The starting design is a 74-residue minibinder, modelled against a barstar family protein from Streptomycetaceae.

Target: MTHPSPPERLLAVARWDLLPGHPWAGLAATPAGDVRRVAVDGQRCRTKADLLTTWAQALAFPGYFGHNWDAFEECLGDVLHPAGDPDRPSARLLVVVTDADALLADAPGAELTTLLRILDAAAVDHLLAVLFAARDPSATEYRLRAAARAL

Starting design: SNIVLLDEKIIDGLTVVIELDKDENVIIVNIYDDKGELRAQLHLSPRLTPEQIDFLIQQAVDVVKEVKAAEEAQ

Here is the predicted structure of the unmutated complex.
Amino acid sequence: MTHPSPPERLLAVARWDLLPGHPWAGLAATPAGDVRRVAVDGQRCRTKADLLTTWAQALAFPGYFGHNWDAFEECLGDVLHPAGDPDRPSARLLVVVTDADALLADAPGAELTTLLRILDAAAVDHLLAVLFAARDPSATEYRLRAAARAL
Amino acid sequence: SNIVLLDEKIIDGLTVVIELDKDENVIIVNIYDDKGELRAQLHLSPRLTPEQIDFLIQQAVDVVKEVKAAEEAQ
Repeated sequence: MTHPSPPERLLAVARWDLLPGHPWAGLAATPAGDVRRVAVDGQRCRTKADLLTTWAQALAFPGYFGHNWDAFEECLGDVLHPAGDPDRPSARLLVVVTDADALLADAPGAELTTLLRILDAAAVDHLLAVLFAARDPSATEYRLRAAARAL
Repeated sequence: SNIVLLDEKIIDGLTVVIELDKDENVIIVNIYDDKGELRAQLHLSPRLTPEQIDFLIQQAVDVVKEVKAAEEAQ
């Protein structure tokens, strides 16, 4: 007899955490001290173009955002360390990706690897947490870890 | 074995178990609720600083607490 389906779980790969699929989006908008919280719907990130638009809106990227990976990396860096004062501490940022099963699911695997590379690079110098909530945590973890190993 | 226990502690009523997987060179963090159910599992780079690890664990703990509270309110 197999066990019943496990409760939803938070999973992580390297500097990324996985969350079980649940209606987290409203909770992610709740202030938590000095940590900025942002929720991103993975179902709106199935392709590269949709991801770039969705993340730009969630993180309030400027209107001149160029909608390519280089621009995404630059704008993410600006969010984490706002320009003009190198003496100010980096922002503390939590991004929750809900329905992460769908994240870049309609895109080539190389796009997911590129996203993870950018997030990992940003996390080297900043307090950035990216949590992935998934309806199928094991399958999503496998896909994220496979993409991360291609780095 | 190639899994080594690094630490085990209670944070806000959740049991947090931190291990090193030597084969994968990854830190595994398991977060259990007060009923013993696994609620979160983090796979972290061993190259993260203690501050980065603490930040990630605290974010995960806070999210688990919020999810549990939402479940109980339903």

The binder holds on with a strand and a helix. Its fourth strand pairs backbone to backbone with the target's L10, A12 and A14, while its helix lays F55 and Q59 across a largely hydrophobic patch around target V35, L94 and A129. Salt bridges link binder E24 to target R145 and R149, and binder E66 to target R37.

Each candidate makes one or two swaps in the current lead, the best binder so far, which at first is the starting design. All structures and effects here are computed predictions, judged at the interface rather than measured.

## Candidate 1: positions 55 and 60

F55→M/A60→I is predicted to impair binding severely. In the lead, F55 rests against target V35, R92 and L127 through A129, while A60 just grazes target L10. Losing the ring or crowding position 60 could be responsible, but the variant cannot be placed reliably enough to tell.

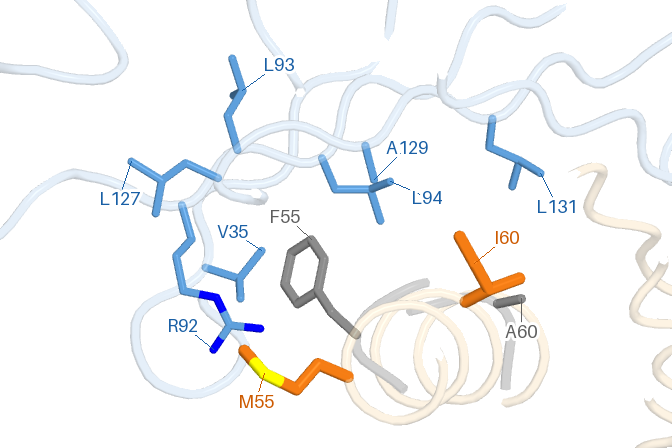
F55→M/A60→I, with old side chains in gray, new ones in orange, and target residues including V35, R92 and A129 in blue. Throughout, dashed lines are the polar contacts of just the one model drawn; a bond that most other predictions lack is treated as absent in the text.

## Candidate 2: positions 40 and 52

The calculation disfavors A40→R/Q52→K. Position 40 moves from target L10 to W24, and K52 hydrogen-bonds to the target backbone at A123 and L128, where glutamine reached A123 and V124. The binder shifts, and F55 and Q59 each lose some packing, so either long, charged newcomer may be unsettling the helix.

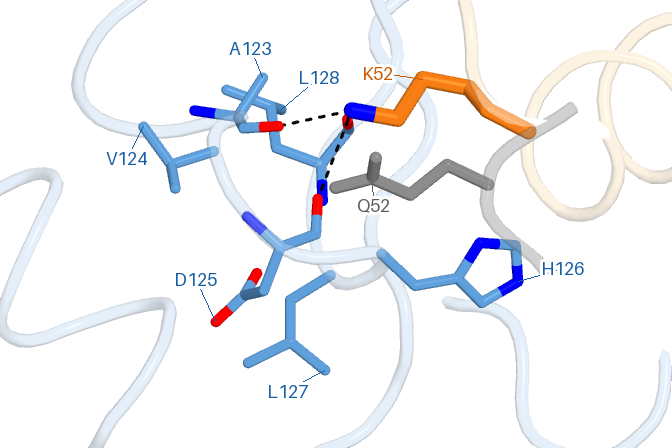
Q52→K beside target residues A123 through L128.

## Candidate 3: positions 52 and 59

With Q52→F/Q59→H, the modelled interaction gets much weaker. Phenylalanine cannot make glutamine's side-chain hydrogen bonds and instead lies against target R92, L128 and A129. H59 leaves target V35 and A129 for W24, L27 and R37. Binder F55 loses target R92 and L127, suggesting that the new contacts come at the expense of the helix's original seat.

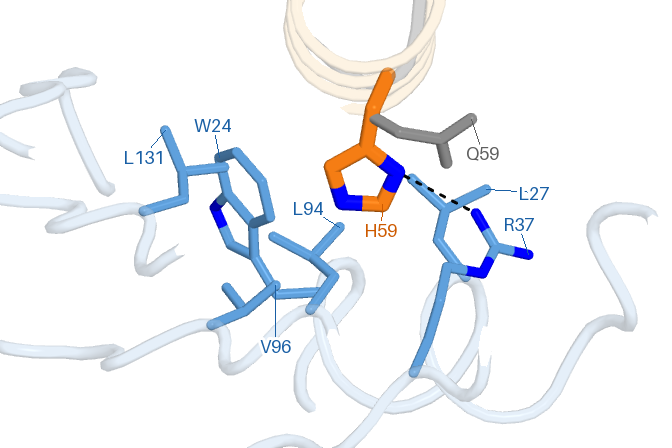
Q59→H near target W24, L27, R37 and L94, with the old binder overlaid on the new pose.

## Candidate 4: position 39

R39→M leaves predicted binding about the same. The backbone pairing with target L10 gives way to a backbone hydrogen bond to W16, and the binder gains contacts with target E8, A12 and R15. The strand seems to exchange one workable arrangement for another, and the lead keeps R39.

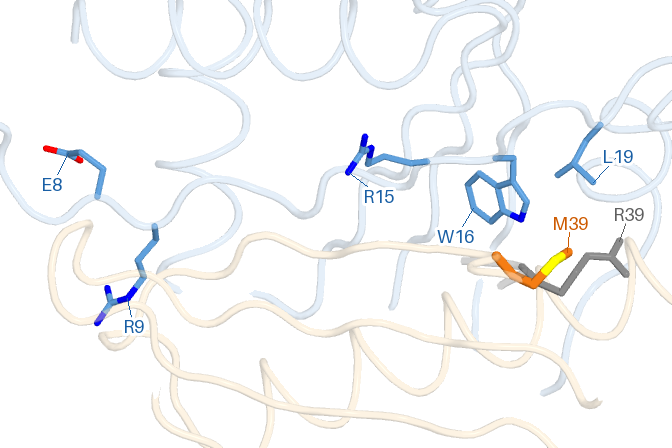
R39→M among target R9, R15 and W16.

## Candidate 5: position 43

H43→K is predicted to diminish binding. Histidine pairs through its backbone with target A12 and A14, while also packing against and hydrogen-bonding to E141 and R145. Lysine offers only a salt bridge to E141, and the binder shifts. A flexible positive charge appears to be a poor substitute for that compact polar ring.

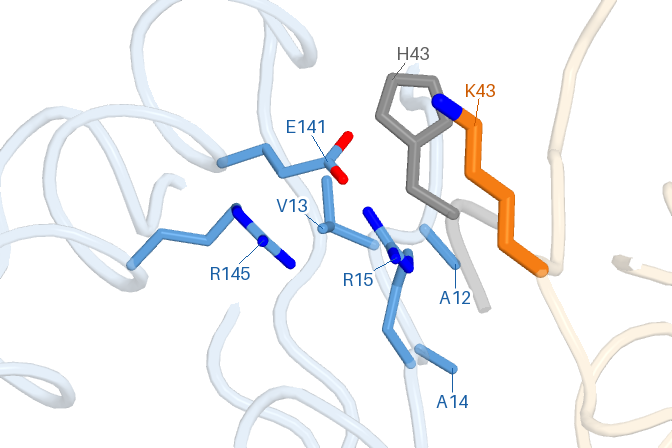
H43→K with target A12, A14, E141 and R145.

## Candidate 6: position 55

For F55→R, the predicted effect is negative. The ring's broad packing disappears, and a positive charge lands near target R92, where repulsion is likely. The loss spreads along the helix, as binder E51 lets go of target L127 and binder Q52 loses its hydrogen bond to target A123.

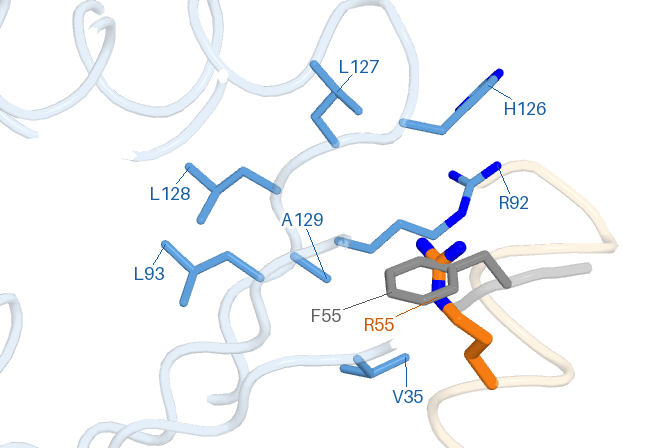
F55→R facing target V35, R92, L127 and A129.

## Candidate 7: position 40

A40→I has an essentially neutral predicted effect. Alanine touches target L10, whereas the larger isoleucine meets A14 and W16 in a shifted pose. There seems to be room for a branched hydrophobic group but no net reward, so A40 stays.

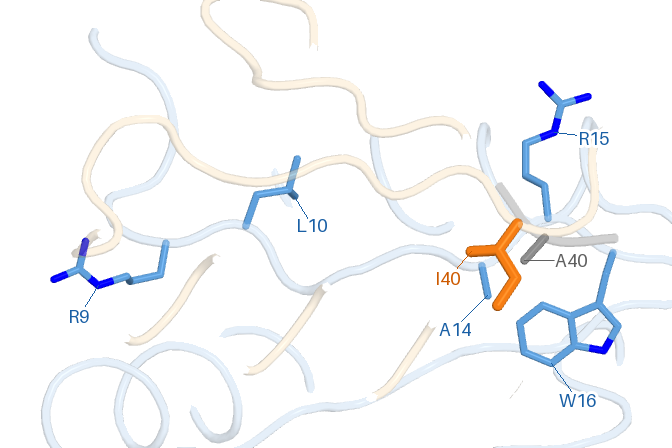
A40→I near target L10, A14 and W16.

## Candidate 8: position 39 again

R39→F is disfavored by the calculation. The ring settles against target W16 and L18, and the backbone bond to L10 goes. Methionine gave up that bond at no evident cost, so the trouble may lie elsewhere: this shift also separates binder E24 from target R145 and binder E51 from target L127.

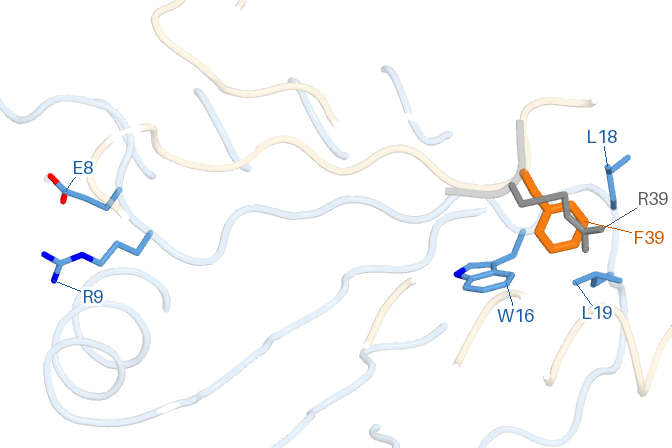
R39→F alongside target W16, L18 and L19.

## Candidate 9: positions 39 and 40

R39→F/A40→M is predicted to impair binding. Both original residues engage target L10, but neither replacement finds a lasting partner. Binder R47 gains a salt bridge to target E8, which apparently cannot offset this and the contacts lost by binder E24, E51 and F55.

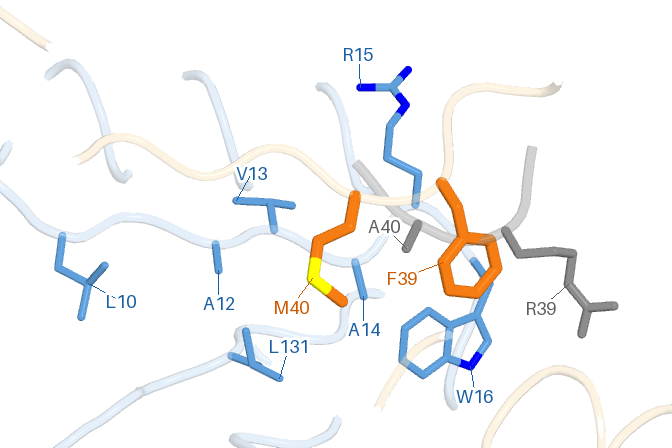
R39→F/A40→M opposite target L10, A12, A14 and W16.

## Candidate 10: positions 38 and 63

The predicted effect of L38→R/V63→D is strongly negative. In the lead, L38 leans on target R9, and V63 sits at the edge of target W24, L94 and L131. The swaps could put like charges together and push an acid into hydrophobic surroundings, though without a dependable pose both explanations remain guesses.

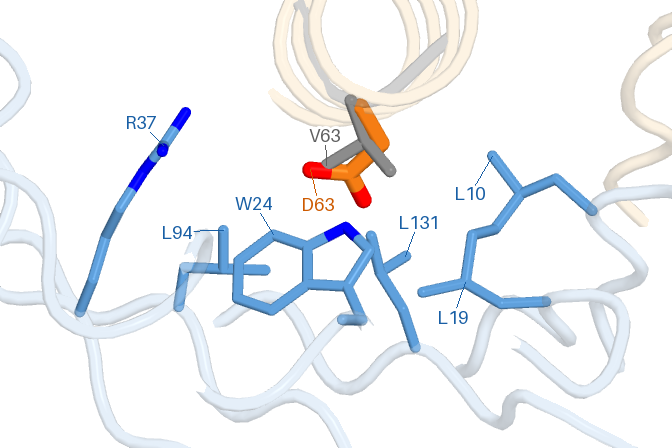
V63→D near target W24, L94 and L131, with the variant overlaid on the earlier design's pose.

## Candidate 11: position 42

L42→Y is predicted to improve binding. Leucine contacts target A12, while tyrosine reaches L131, and the accompanying shift brings binder V67 against target W16. This hydrophobic packing may outweigh the loss of two polar links, from binder E24 to target R145 and from binder H43 to target E141. The variant becomes the current lead.

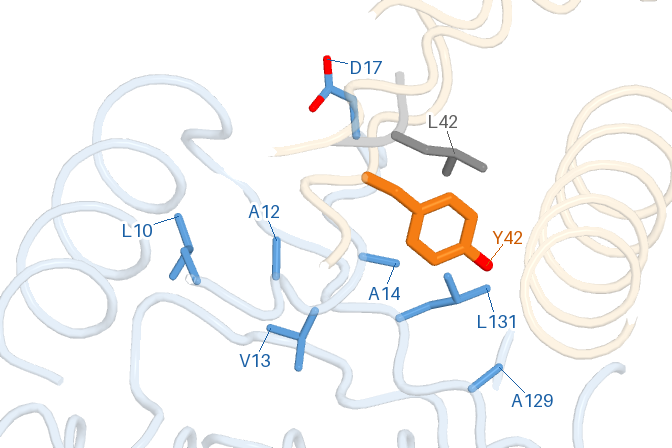
L42→Y with target A12, A14 and L131.

## Candidate 12: positions 41 and 56

With Q41→K/L56→N, the modelled interaction gets stronger. In the current lead, Q41 only brushes target V13 and E141, whereas lysine forms a salt bridge with E141. N56 keeps leucine's contact with target A129 and adds a hydrogen bond to the backbone of L128. Binder E24 also bridges to target R145 and R149.

Each swap gives a polar target group a complementary partner, but their contributions cannot be separated. Both are carried forward, along with Y42.

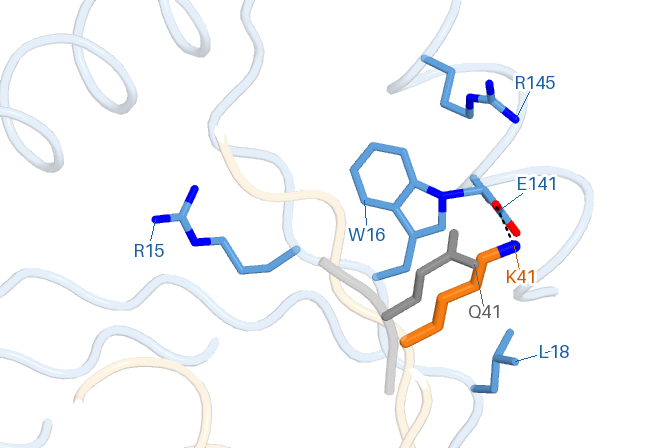
Q41→K near target R15, E141 and R145.

## Candidate 13: position 25

The calculation is indifferent to N25→G. Asparagine has no consistent target partner in this lead, and glycine makes only glancing contact with target E8. The position looks peripheral, and the swap is not kept.

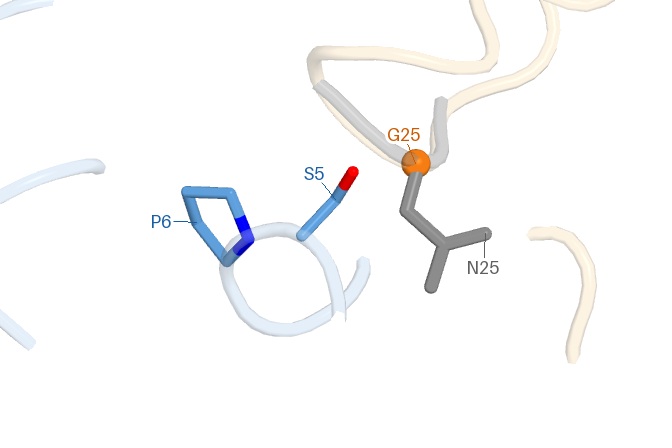
N25→G near target S5 and P6, with the old binder overlaid on the new pose.

## Candidate 14: positions 41 and 59

K41→Q/Q59→M is predicted to diminish binding. Returning to glutamine removes the salt bridge to target E141, and binder H43 stops packing against that residue. M59 touches the same target V35, L94 and A129 as before. The contacts point toward the lost charge pair, although a cost from methionine cannot be excluded.

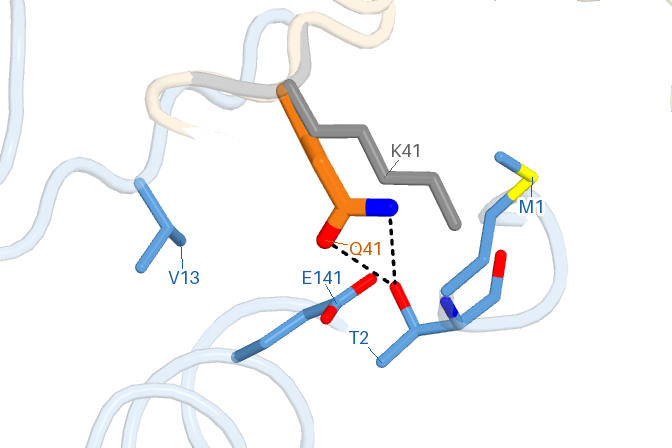
K41→Q with target V13 and E141, the old binder superimposed on the new pose.

## Candidate 15: back to position 42

Y42→E is heavily disfavored by the calculation. Tyrosine's packing against target L131 dwindles to faint contact with R15 and L131, and the binder adopts a different pose. A carboxylate probably pays too much to shed its water beside this hydrophobic surface.

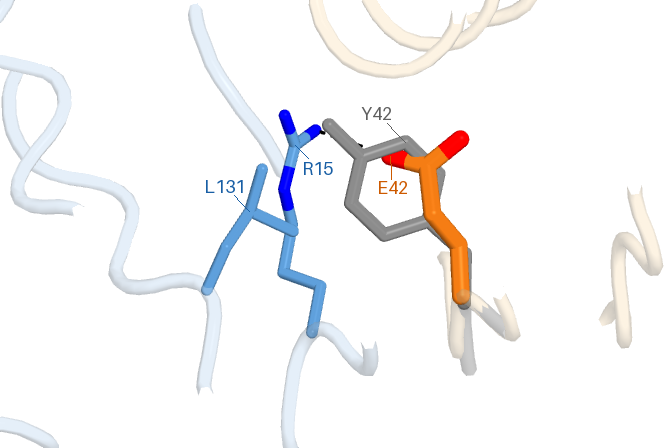
Y42→E beside target R15 and L131, with the old binder overlaid on the new pose.

## Candidate 16: another swap at 42

Y42→L is predicted to boost binding. The contacts do not explain why, since leucine gives up target L131 and only skims A14. Tyrosine was preferred before K41 and N56 arrived, so the better residue here may depend on the rest of the interface. Leucine returns to the current lead.

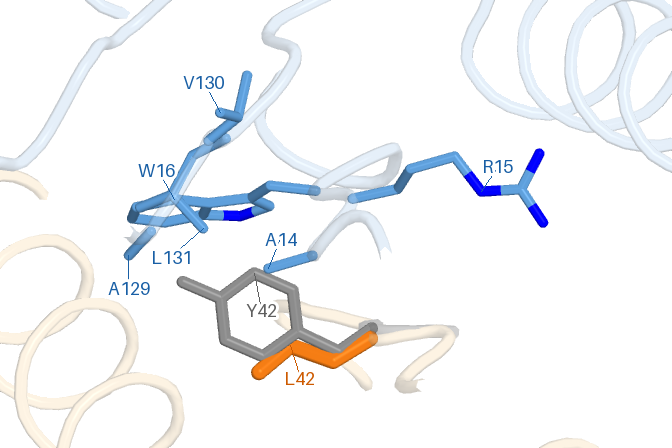
Y42→L among target A14, A129 and L131.

## Candidate 17: position 47

After R47→W, the modelled interaction is about as strong as before. Arginine lies against target V124, while tryptophan turns to P7, and binder Q52 loses its packing on V124. This loop position seems to tolerate either side chain, and the lead retains R47.

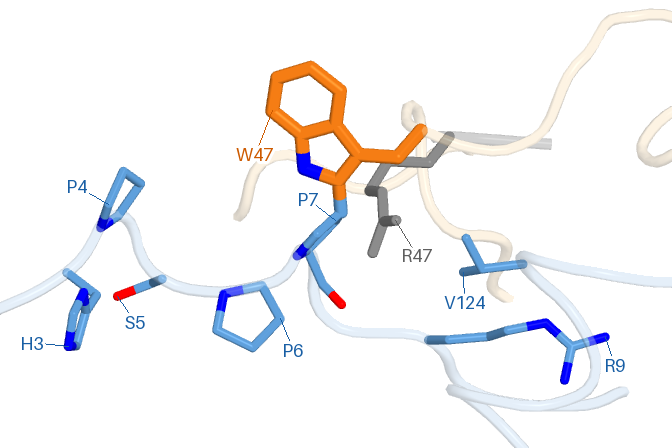
R47→W with target P7, R9 and V124.

## What the target wants

The best design overall is candidate 16. It differs from the start only by Q41→K/L56→N and is predicted to bind far better.

Final design: SNIVLLDEKIIDGLTVVIELDKDENVIIVNIYDDKGELRAKLHLSPRLTPEQIDFNIQQAVDVVKEVKAAEEAQ

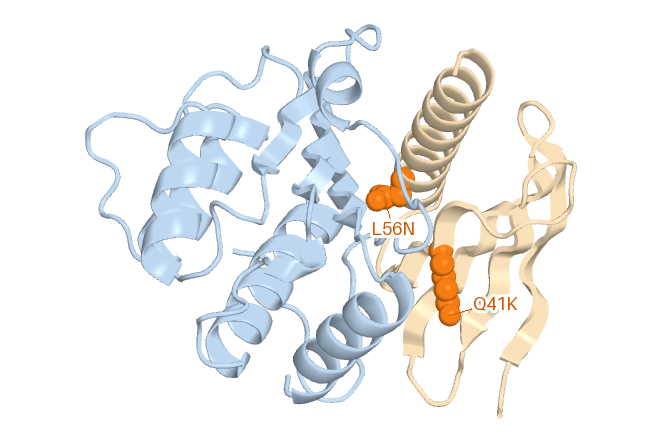
The whole final complex, with the target in pale blue, the binder in pale orange, and the side chains changed by Q41→K/L56→N as orange spheres.

On the binder's helix, the predictions favor a hydrophobic anchor flanked by amides. Aromatic F55 covers the target patch around V35, R92 and L127 through A129. Q52 and N56 hydrogen-bond to the nearby target backbone, and Q59 fits against target V35, L94 and A129. Farther along, nonpolar V63, V64 and V67 meet the target surface formed by W16, L19, W24 and L131.

On the strand, they favor histidine at 43, facing target E141 and R145, and a positive K41 beside E141, though lysine's benefit is only seen together with other swaps. Position 42 suits leucine or tyrosine, depending on context. The binder's acidic E24 and E66 complement target arginines in the model, but neither is tested directly.

The calculations argue against glutamate at 42, lysine at 43, arginine at 55 and phenylalanine at 39. Paired swaps also suggest caution about replacing Q52 or Q59, or putting an acid at 63. Extra hydrophobic bulk at 40 or 47 brings no predicted gain. Overall, the favored binder keeps its helix seated and supplies polar groups where the target has a partner for them.